The starting design was a 93-residue minibinder that lay with two helices and their connecting loop against an Rrf2 family transcriptional regulator from Acetobacteraceae.

Target: MIATRFSVATHIMLLMATEPVGRLTSPRIAVSVNTNPVVVRRIMRLLARAGLVHVRRGQGGASLGREAAGISLDDVWCAVHPAPAPPLLPLHASPDPGCPVGSQVPWLFGDVFLGAETAMRVALAATSLADMKARLGTPTERPDGVSS

Starting design: SEDRARVKRVIRAAEIILENLQPDWSYETLLGLAIVMRAIAKDFARRVGSERSKAIYRMAARLLREMRRRGSVSVREFRRRIEELVRELEKML

Co-folded model of the target and the binder:
Amino acid sequence: MIATRFSVATHIMLLMATEPVGRLTSPRIAVSVNTNPVVVRRIMRLLARAGLVHVRRGQGGASLGREAAGISLDDVWCAVHPAPAPPLLPLHASPDPGCPVGSQVPWLFGDVFLGAETAMRVALAATSLADMKARLGTPTERPDGVSS
Amino acid sequence: SEDRARVKRVIRAAEIILENLQPDWSYETLLGLAIVMRAIAKDFARRVGSERSKAIYRMAARLLREMRRRGSVSVREFRRRIEELVRELEKML
């Protein structure tokens, strides 16, 4: 089954789209995401290999590899599921060929499941990191506070 | 520009369909993809607002409408129509 790596990767990408360069270290990202820095570094390596982030040597931290409007959620999906990847909706093995239902599972389920995964990919491709960023609210403000 | 980035994303969405099409996919699977593409094209036209973007939406809507009227489409014809959509989008780059 899919792990939470796509969700974590997307969270990391939004942090990079919203935070100043040089502030995003693996420990800071790990706190925001609520995971350990080893997981963050692994995902960061996948994102960097795909060109979605740049990791500077020394004190530079990490930043987006290209403009947020030029990064789709499908780009993020593919980065953390590099080819060859197993299907999102795999079939169970060897349904009974003597069963009227079981014998038809491979052809009946196969295109529906791959079609659904394809439709998901198509929808993710239409949503940019910039779209996600634009939906973020401002940091929480007190109801009676500095809100203008 | 944001409009150029949107064109590229819609092209990529259509290319994902083309890359994954199988010769034996059912009408119902293709119908689902046509529905998603029409929704994407509608939002694209609304956000970009140009006559070319509206033409893209009309192409996607026409494909879905024709598929529903006939109750069928071959994978070869479906592929051809998605490729046509990509070619028209590429003119906007």

The binder's Ile16, Ile17, Leu33, Val36 and Ile40 gathered around the target helix bearing Thr118 and Val122. At one end, binder Ser26 and Thr29 hydrogen-bonded to target Asp111; at the other, binder arginines paired with target Asp131. All structures and outcomes here were computed, and none was measured in an experiment.

## Trial 1: Positions 13 and 33

Ala13Gln with Leu33Tyr was predicted to be severely damaging. Binder Ala13 had rested against target Val122, and Leu33 against Thr118 and Ala119, but the variant could not be placed reliably. Either larger, more polar side chain may have crowded this close-fitting surface.

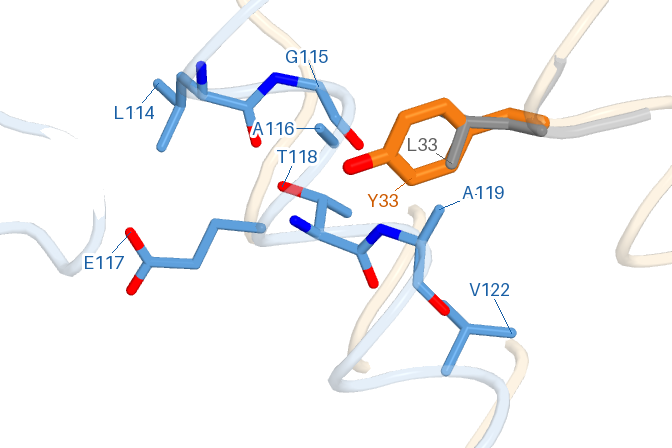
Leu33Tyr laid onto the earlier pose near target Thr118 and Ala119, with the old side chain gray, the new one orange and the target blue. Throughout, dashed lines are the polar contacts of just the one model drawn; a bond that most other predictions lack is treated as absent in the text.

## Trial 2: Position 25

Trp25Phe was favored by the calculation and entered the working design. In the binder's loop, tryptophan had spread across target Asp111, Leu114, Gly115 and Thr118. Phenylalanine touched only Leu114, which binder Gln22 now reached too. The smaller ring may have let the loop settle more comfortably.

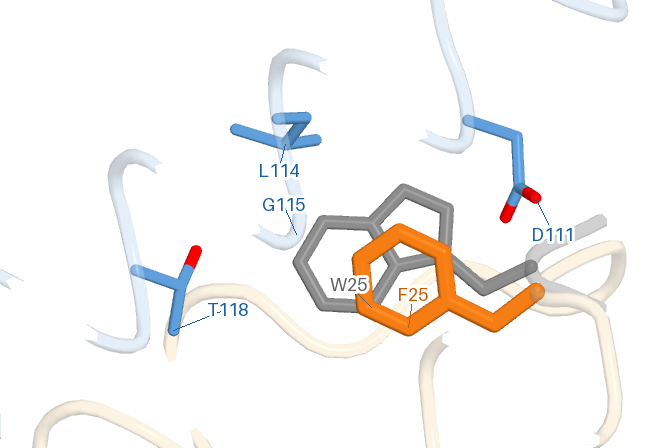
Trp25Phe beside target Asp111, Leu114, Gly115 and Thr118.

## Trial 3: Positions 29 and 33

The calculation strongly disfavored Thr29Lys with Leu33Tyr. No dependable arrangement emerged to replace binder Thr29's hydrogen bond to target Asp111 or Leu33's nonpolar contacts. Lysine might in principle pair with aspartate, but the accompanying tyrosine left its own effect unknown.

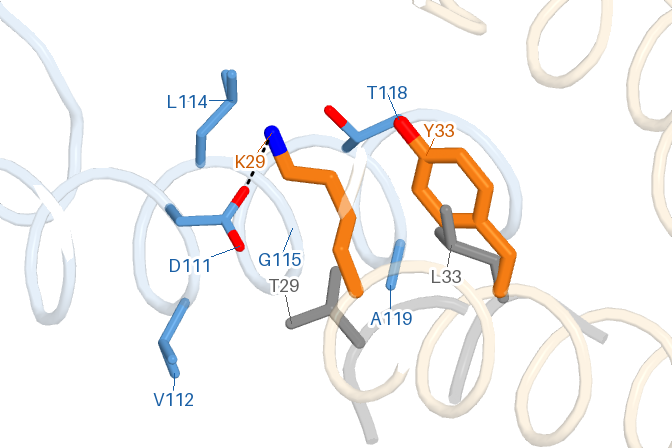
Thr29Lys and Leu33Tyr near target Asp111, Thr118 and Ala119.

## Trial 4: Position 12

Arg12Trp was predicted to be highly damaging. It removed a positive charge near target Arg121 and laid a ring against target Gly70 and Ser72. Binder Ile16 gained contact with target Asp74, but binder Arg47 lost its salt bridge to Asp131, suggesting that the bulky ring had shifted the binder.

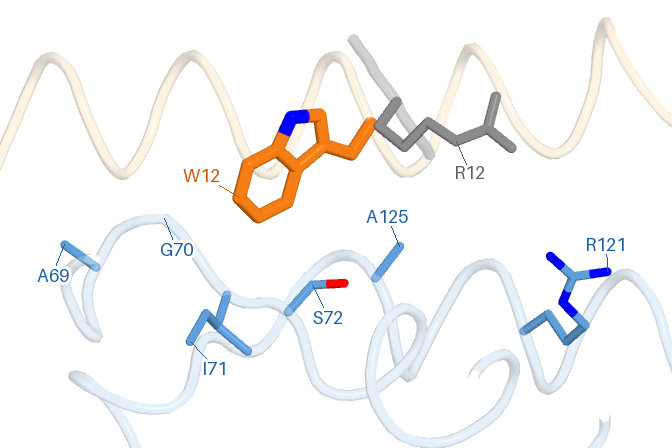
Arg12Trp near target Gly70, Ser72 and Arg121.

## Trial 5: Positions 9 and 20

Together, Arg9Phe and Asn20Tyr were predicted to be advantageous, and both were carried forward. Binder Phe9 gave up arginine's hydrogen bond to the backbone of target Ala69 but nestled against the loop from Ala69 to Ser72 and against Ser128. Where Asn20 had touched only target Thr118, tyrosine also covered Leu114, Glu117 and Arg121, hydrogen-bonding to the last two.

Binder Arg12 also gained a salt bridge to target Asp74, and binder Asp24 a backbone hydrogen bond to target Trp107. Both rings plausibly helped by covering more surface, though their contributions were not separated.

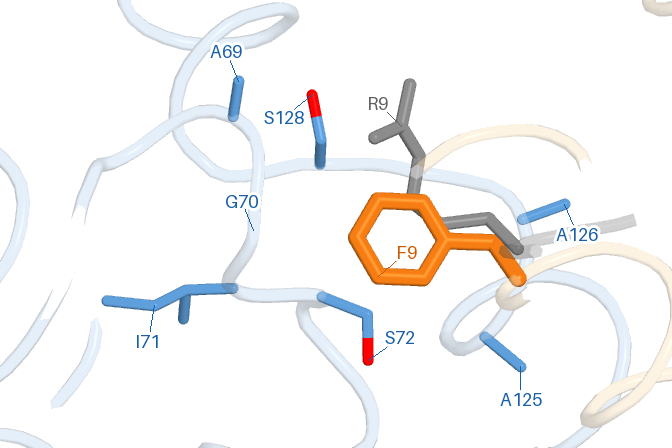
Arg9Phe beside target Ala69, Gly70, Ile71, Ser72 and Ser128.

## Trial 6: Positions 2 and 17

Glu2Asn with Ile17Tyr was heavily disfavored. Binder Asn2 only grazed target Ala69, which glutamate had rested against. Tyr17 kept contact with target Val122 and added Thr118, but binder Val36 lost Val122 and Asp24 lost its bond to Trp107. The ring may have wedged the surfaces apart, although either substitution could have contributed.

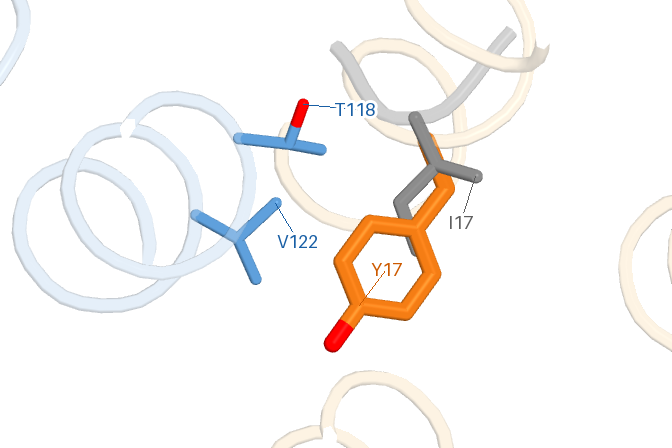
Ile17Tyr beside target Thr118 and Val122.

## Trial 7: Position 41

Ala41Leu was predicted to be tolerated, with essentially no change, and was not retained. Neither side chain, on the binder's second helix, made lasting contact with the target. Binder Asp24's bond to target Trp107 disappeared without evident cost.

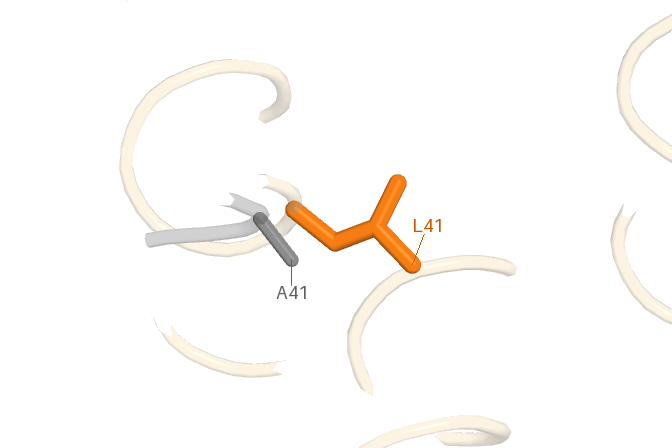
Ala41Leu, with no target residue close enough to be drawn.

## Trial 8: Position 29

Thr29His was predicted to do severe damage. Binder Thr29 had hydrogen-bonded to target Asp111, whereas the histidine variant had no trustworthy placement. This lone substitution suggested that the site suited a short hydroxyl-bearing side chain, a reading consistent with the earlier lysine variant.

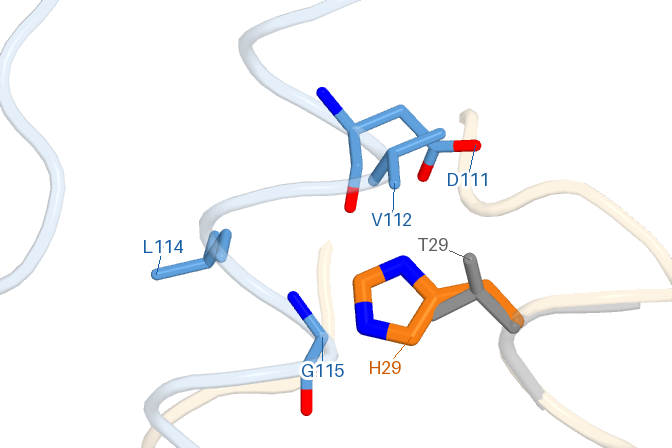
Thr29His near target Asp111 and Leu114.

## Trial 9: Positions 2 and 26

The calculation went strongly against Glu2Arg with Ser26Asp, leaving the binder's position uncertain. Binder Glu2 had touched target Ala69, and Ser26 had held target Asp111 through both backbone and side chain. Aspartate would set one negative charge against another, a plausible cause, though Arg2 could not be excluded.

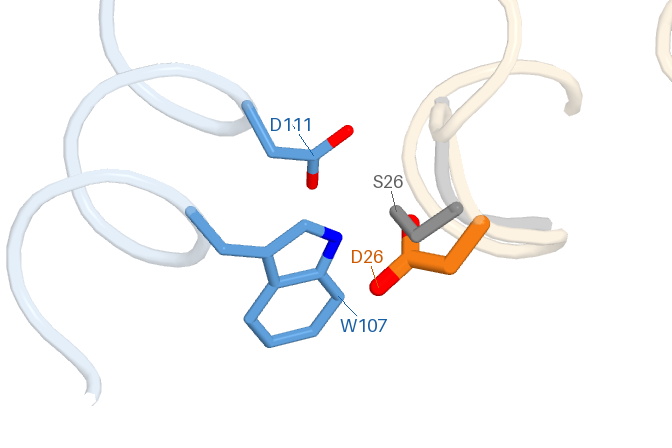
Ser26Asp laid onto the earlier pose near target Trp107 and Asp111.

## Trial 10: Position 12

Arg12Glu was sharply disfavored, and no convincing complex resulted. Binder Arg12 had bridged to target Asp74 and touched Ala125, despite lying near Arg121. Glutamate might have complemented that target arginine, but it would also have repelled Asp74, apparently the more important partner.

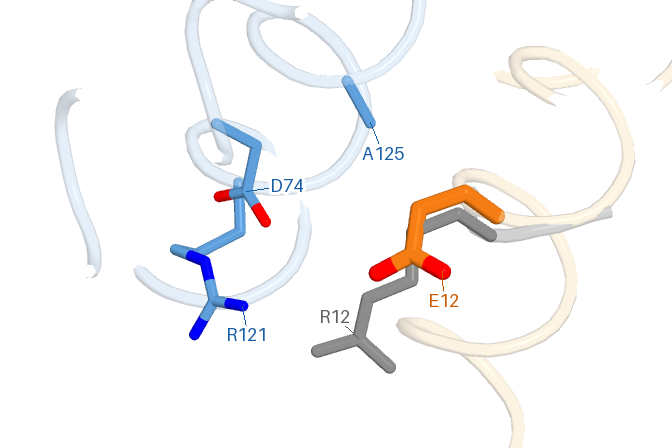
Arg12Glu among target Asp74, Arg121 and Ala125.

## Trial 11: Positions 25 and 47

Phe25Tyr with Arg47Glu was predicted to be very damaging. Binder Tyr25 kept contact with target Leu114 and added Asp111, while Glu47 lost arginine's salt bridge to target Asp131 and found no steady partner. The charge reversal seemed the likelier cause, but was not tested alone.

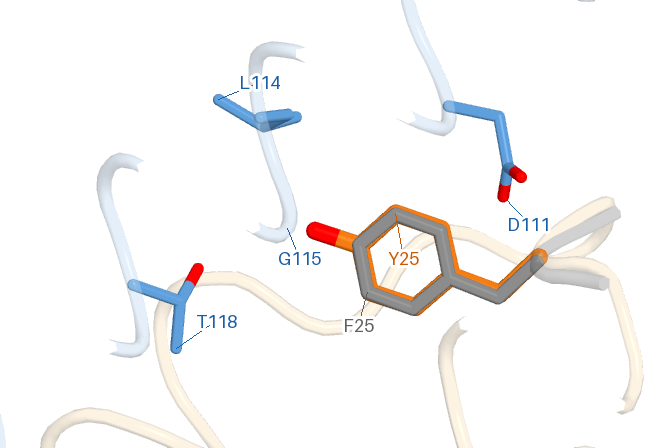
Phe25Tyr beside target Asp111 and Leu114.

## Trial 12: Positions 17 and 33

Ile17Leu with Leu33Met was disfavored by the calculation. Binder Leu17 merely brushed target Thr118 and Val122, where isoleucine had sat against Val122, and Met33 kept Thr118 but lost Ala119. The binder's Arg12, Asp24 and Val36 also lost their links to target Asp74, Trp107 and Val122, respectively. Both substitutions preserved nonpolar character, so shape probably mattered here.

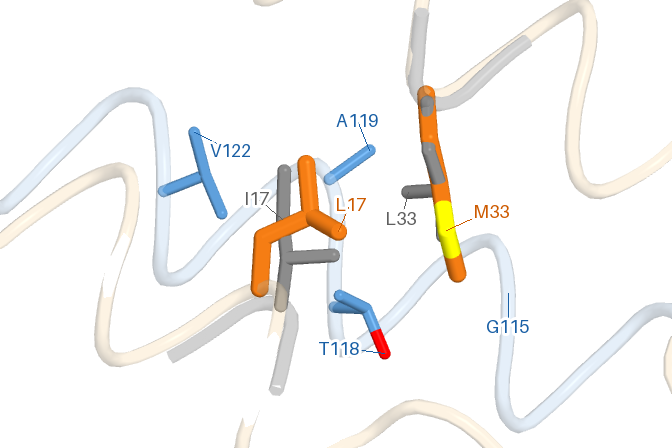
Leu33Met and Ile17Leu near target Thr118, Ala119 and Val122.

## Trial 13: Position 12

A large setback was predicted for Arg12Met, which could not be positioned with confidence. Methionine offered much of arginine's length but no charge to pair with target Asp74. With the tryptophan and glutamate variants, this suggested a preference for positive charge at this binder position.

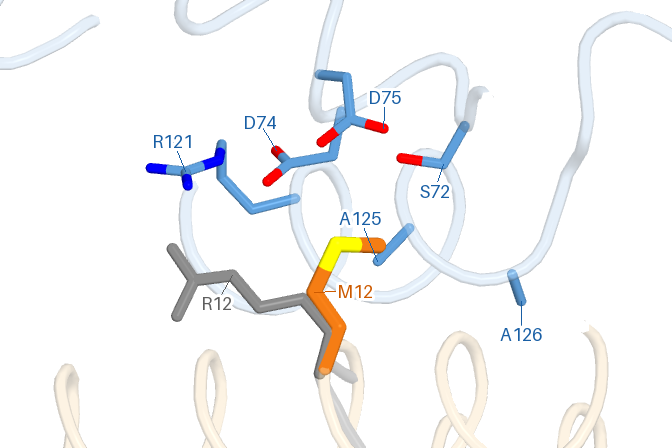
Arg12Met laid onto the earlier pose near target Asp74, Arg121 and Ala125.

## Trial 14: Position 36

Val36Leu was predicted to be advantageous and joined the working design. On the binder's second helix, leucine kept valine's contact with target Val122 and extended to Ala119, probably filling a little spare nonpolar space. The gain came despite the loss of binder Asp24's bond to target Trp107.

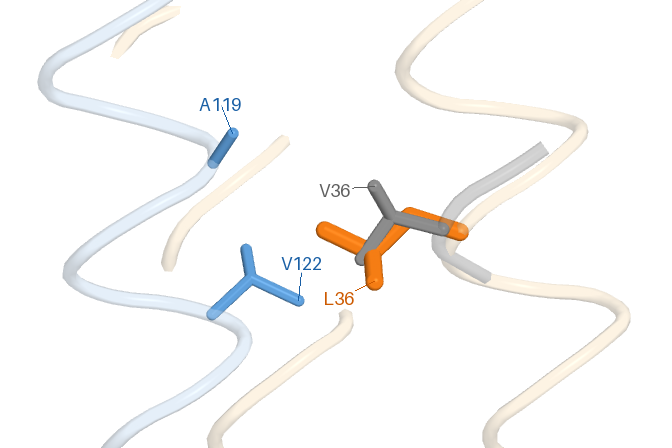
Val36Leu beside target Ala119 and Val122.

## Trial 15: Position 9

Phe9Tyr was strongly disfavored. Binder Tyr9 kept most of phenylalanine's contacts and hydrogen-bonded to the backbone of target Ala69, Gly70 and Ile71, while binder Asp24 touched target Trp107. These contacts did not explain the outcome; perhaps the hydroxyl fitted too tightly or was costly to remove from water.

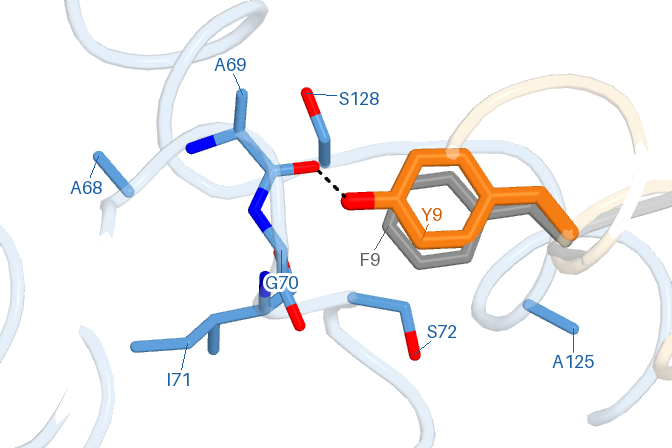
Phe9Tyr beside target Ala69, Gly70, Ile71, Ser72 and Ser128.

## Trial 16: Positions 25 and 33

Phe25Gln with Leu33Phe was predicted to be severely damaging. Binder Gln25 traded contact with target Leu114 for a hydrogen bond to Asp111, and Phe33 lay against Gly115 and Thr118 but lost Ala119. Binder Asp24 gained hydrogen bonds to target Trp107. The new polar links apparently could not offset the altered nonpolar fit, though neither substitution was isolated.

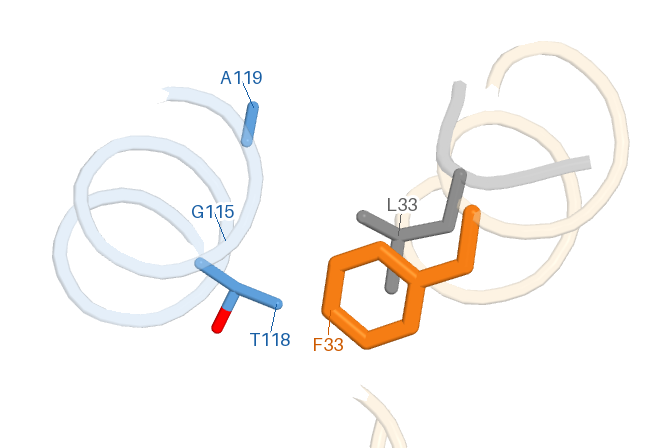
Leu33Phe beside target Gly115, Thr118 and Ala119.

## The final design

The best design overall came from trial 14 and carried Arg9Phe, Asn20Tyr, Trp25Phe and Val36Leu. The calculation favored it by a wide margin over the start and modelled its interface confidently.

Final design: SEDRARVKFVIRAAEIILEYLQPDFSYETLLGLAILMRAIAKDFARRVGSERSKAIYRMAARLLREMRRRGSVSVREFRRRIEELVRELEKML

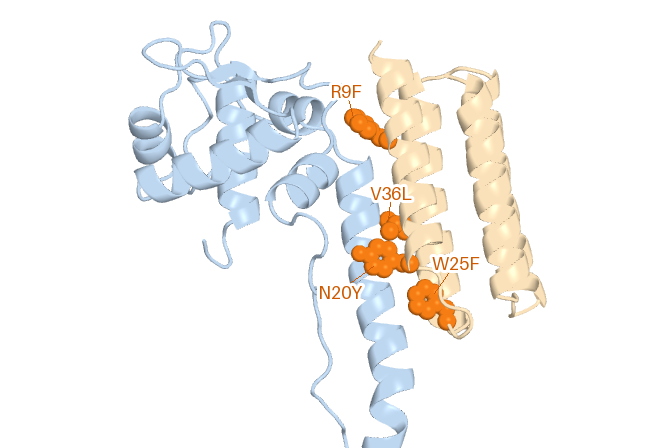
The whole final complex, with the target pale blue, the binder pale orange and the side chains that differ from the start as orange spheres.

## What this target wants

The predictions favored an aliphatic core of binder Ile16, Ile17, Leu33, Leu36 and Ile40 around target Thr118, Ala119 and Val122. Rings suited the margins: binder Phe9 against the target loop from Ala69 to Ser72, Tyr20 beside Glu117 and Arg121, and Phe25 on Leu114. The favored designs also met the target's acidic residues with small hydroxyl groups, Ser26 and Thr29 at Asp111, or with positive charges, Arg12 at Asp74 and Arg6 and Arg47 at Asp131.

The calculations argued most directly against replacing binder Arg12, placing histidine at 29 or adding a hydroxyl to Phe9. Paired substitutions also cautioned against rings at 17 or 33 and acidic side chains at 26 or 47. Additional contacts or hydrogen bonds alone were no guarantee of better predicted binding.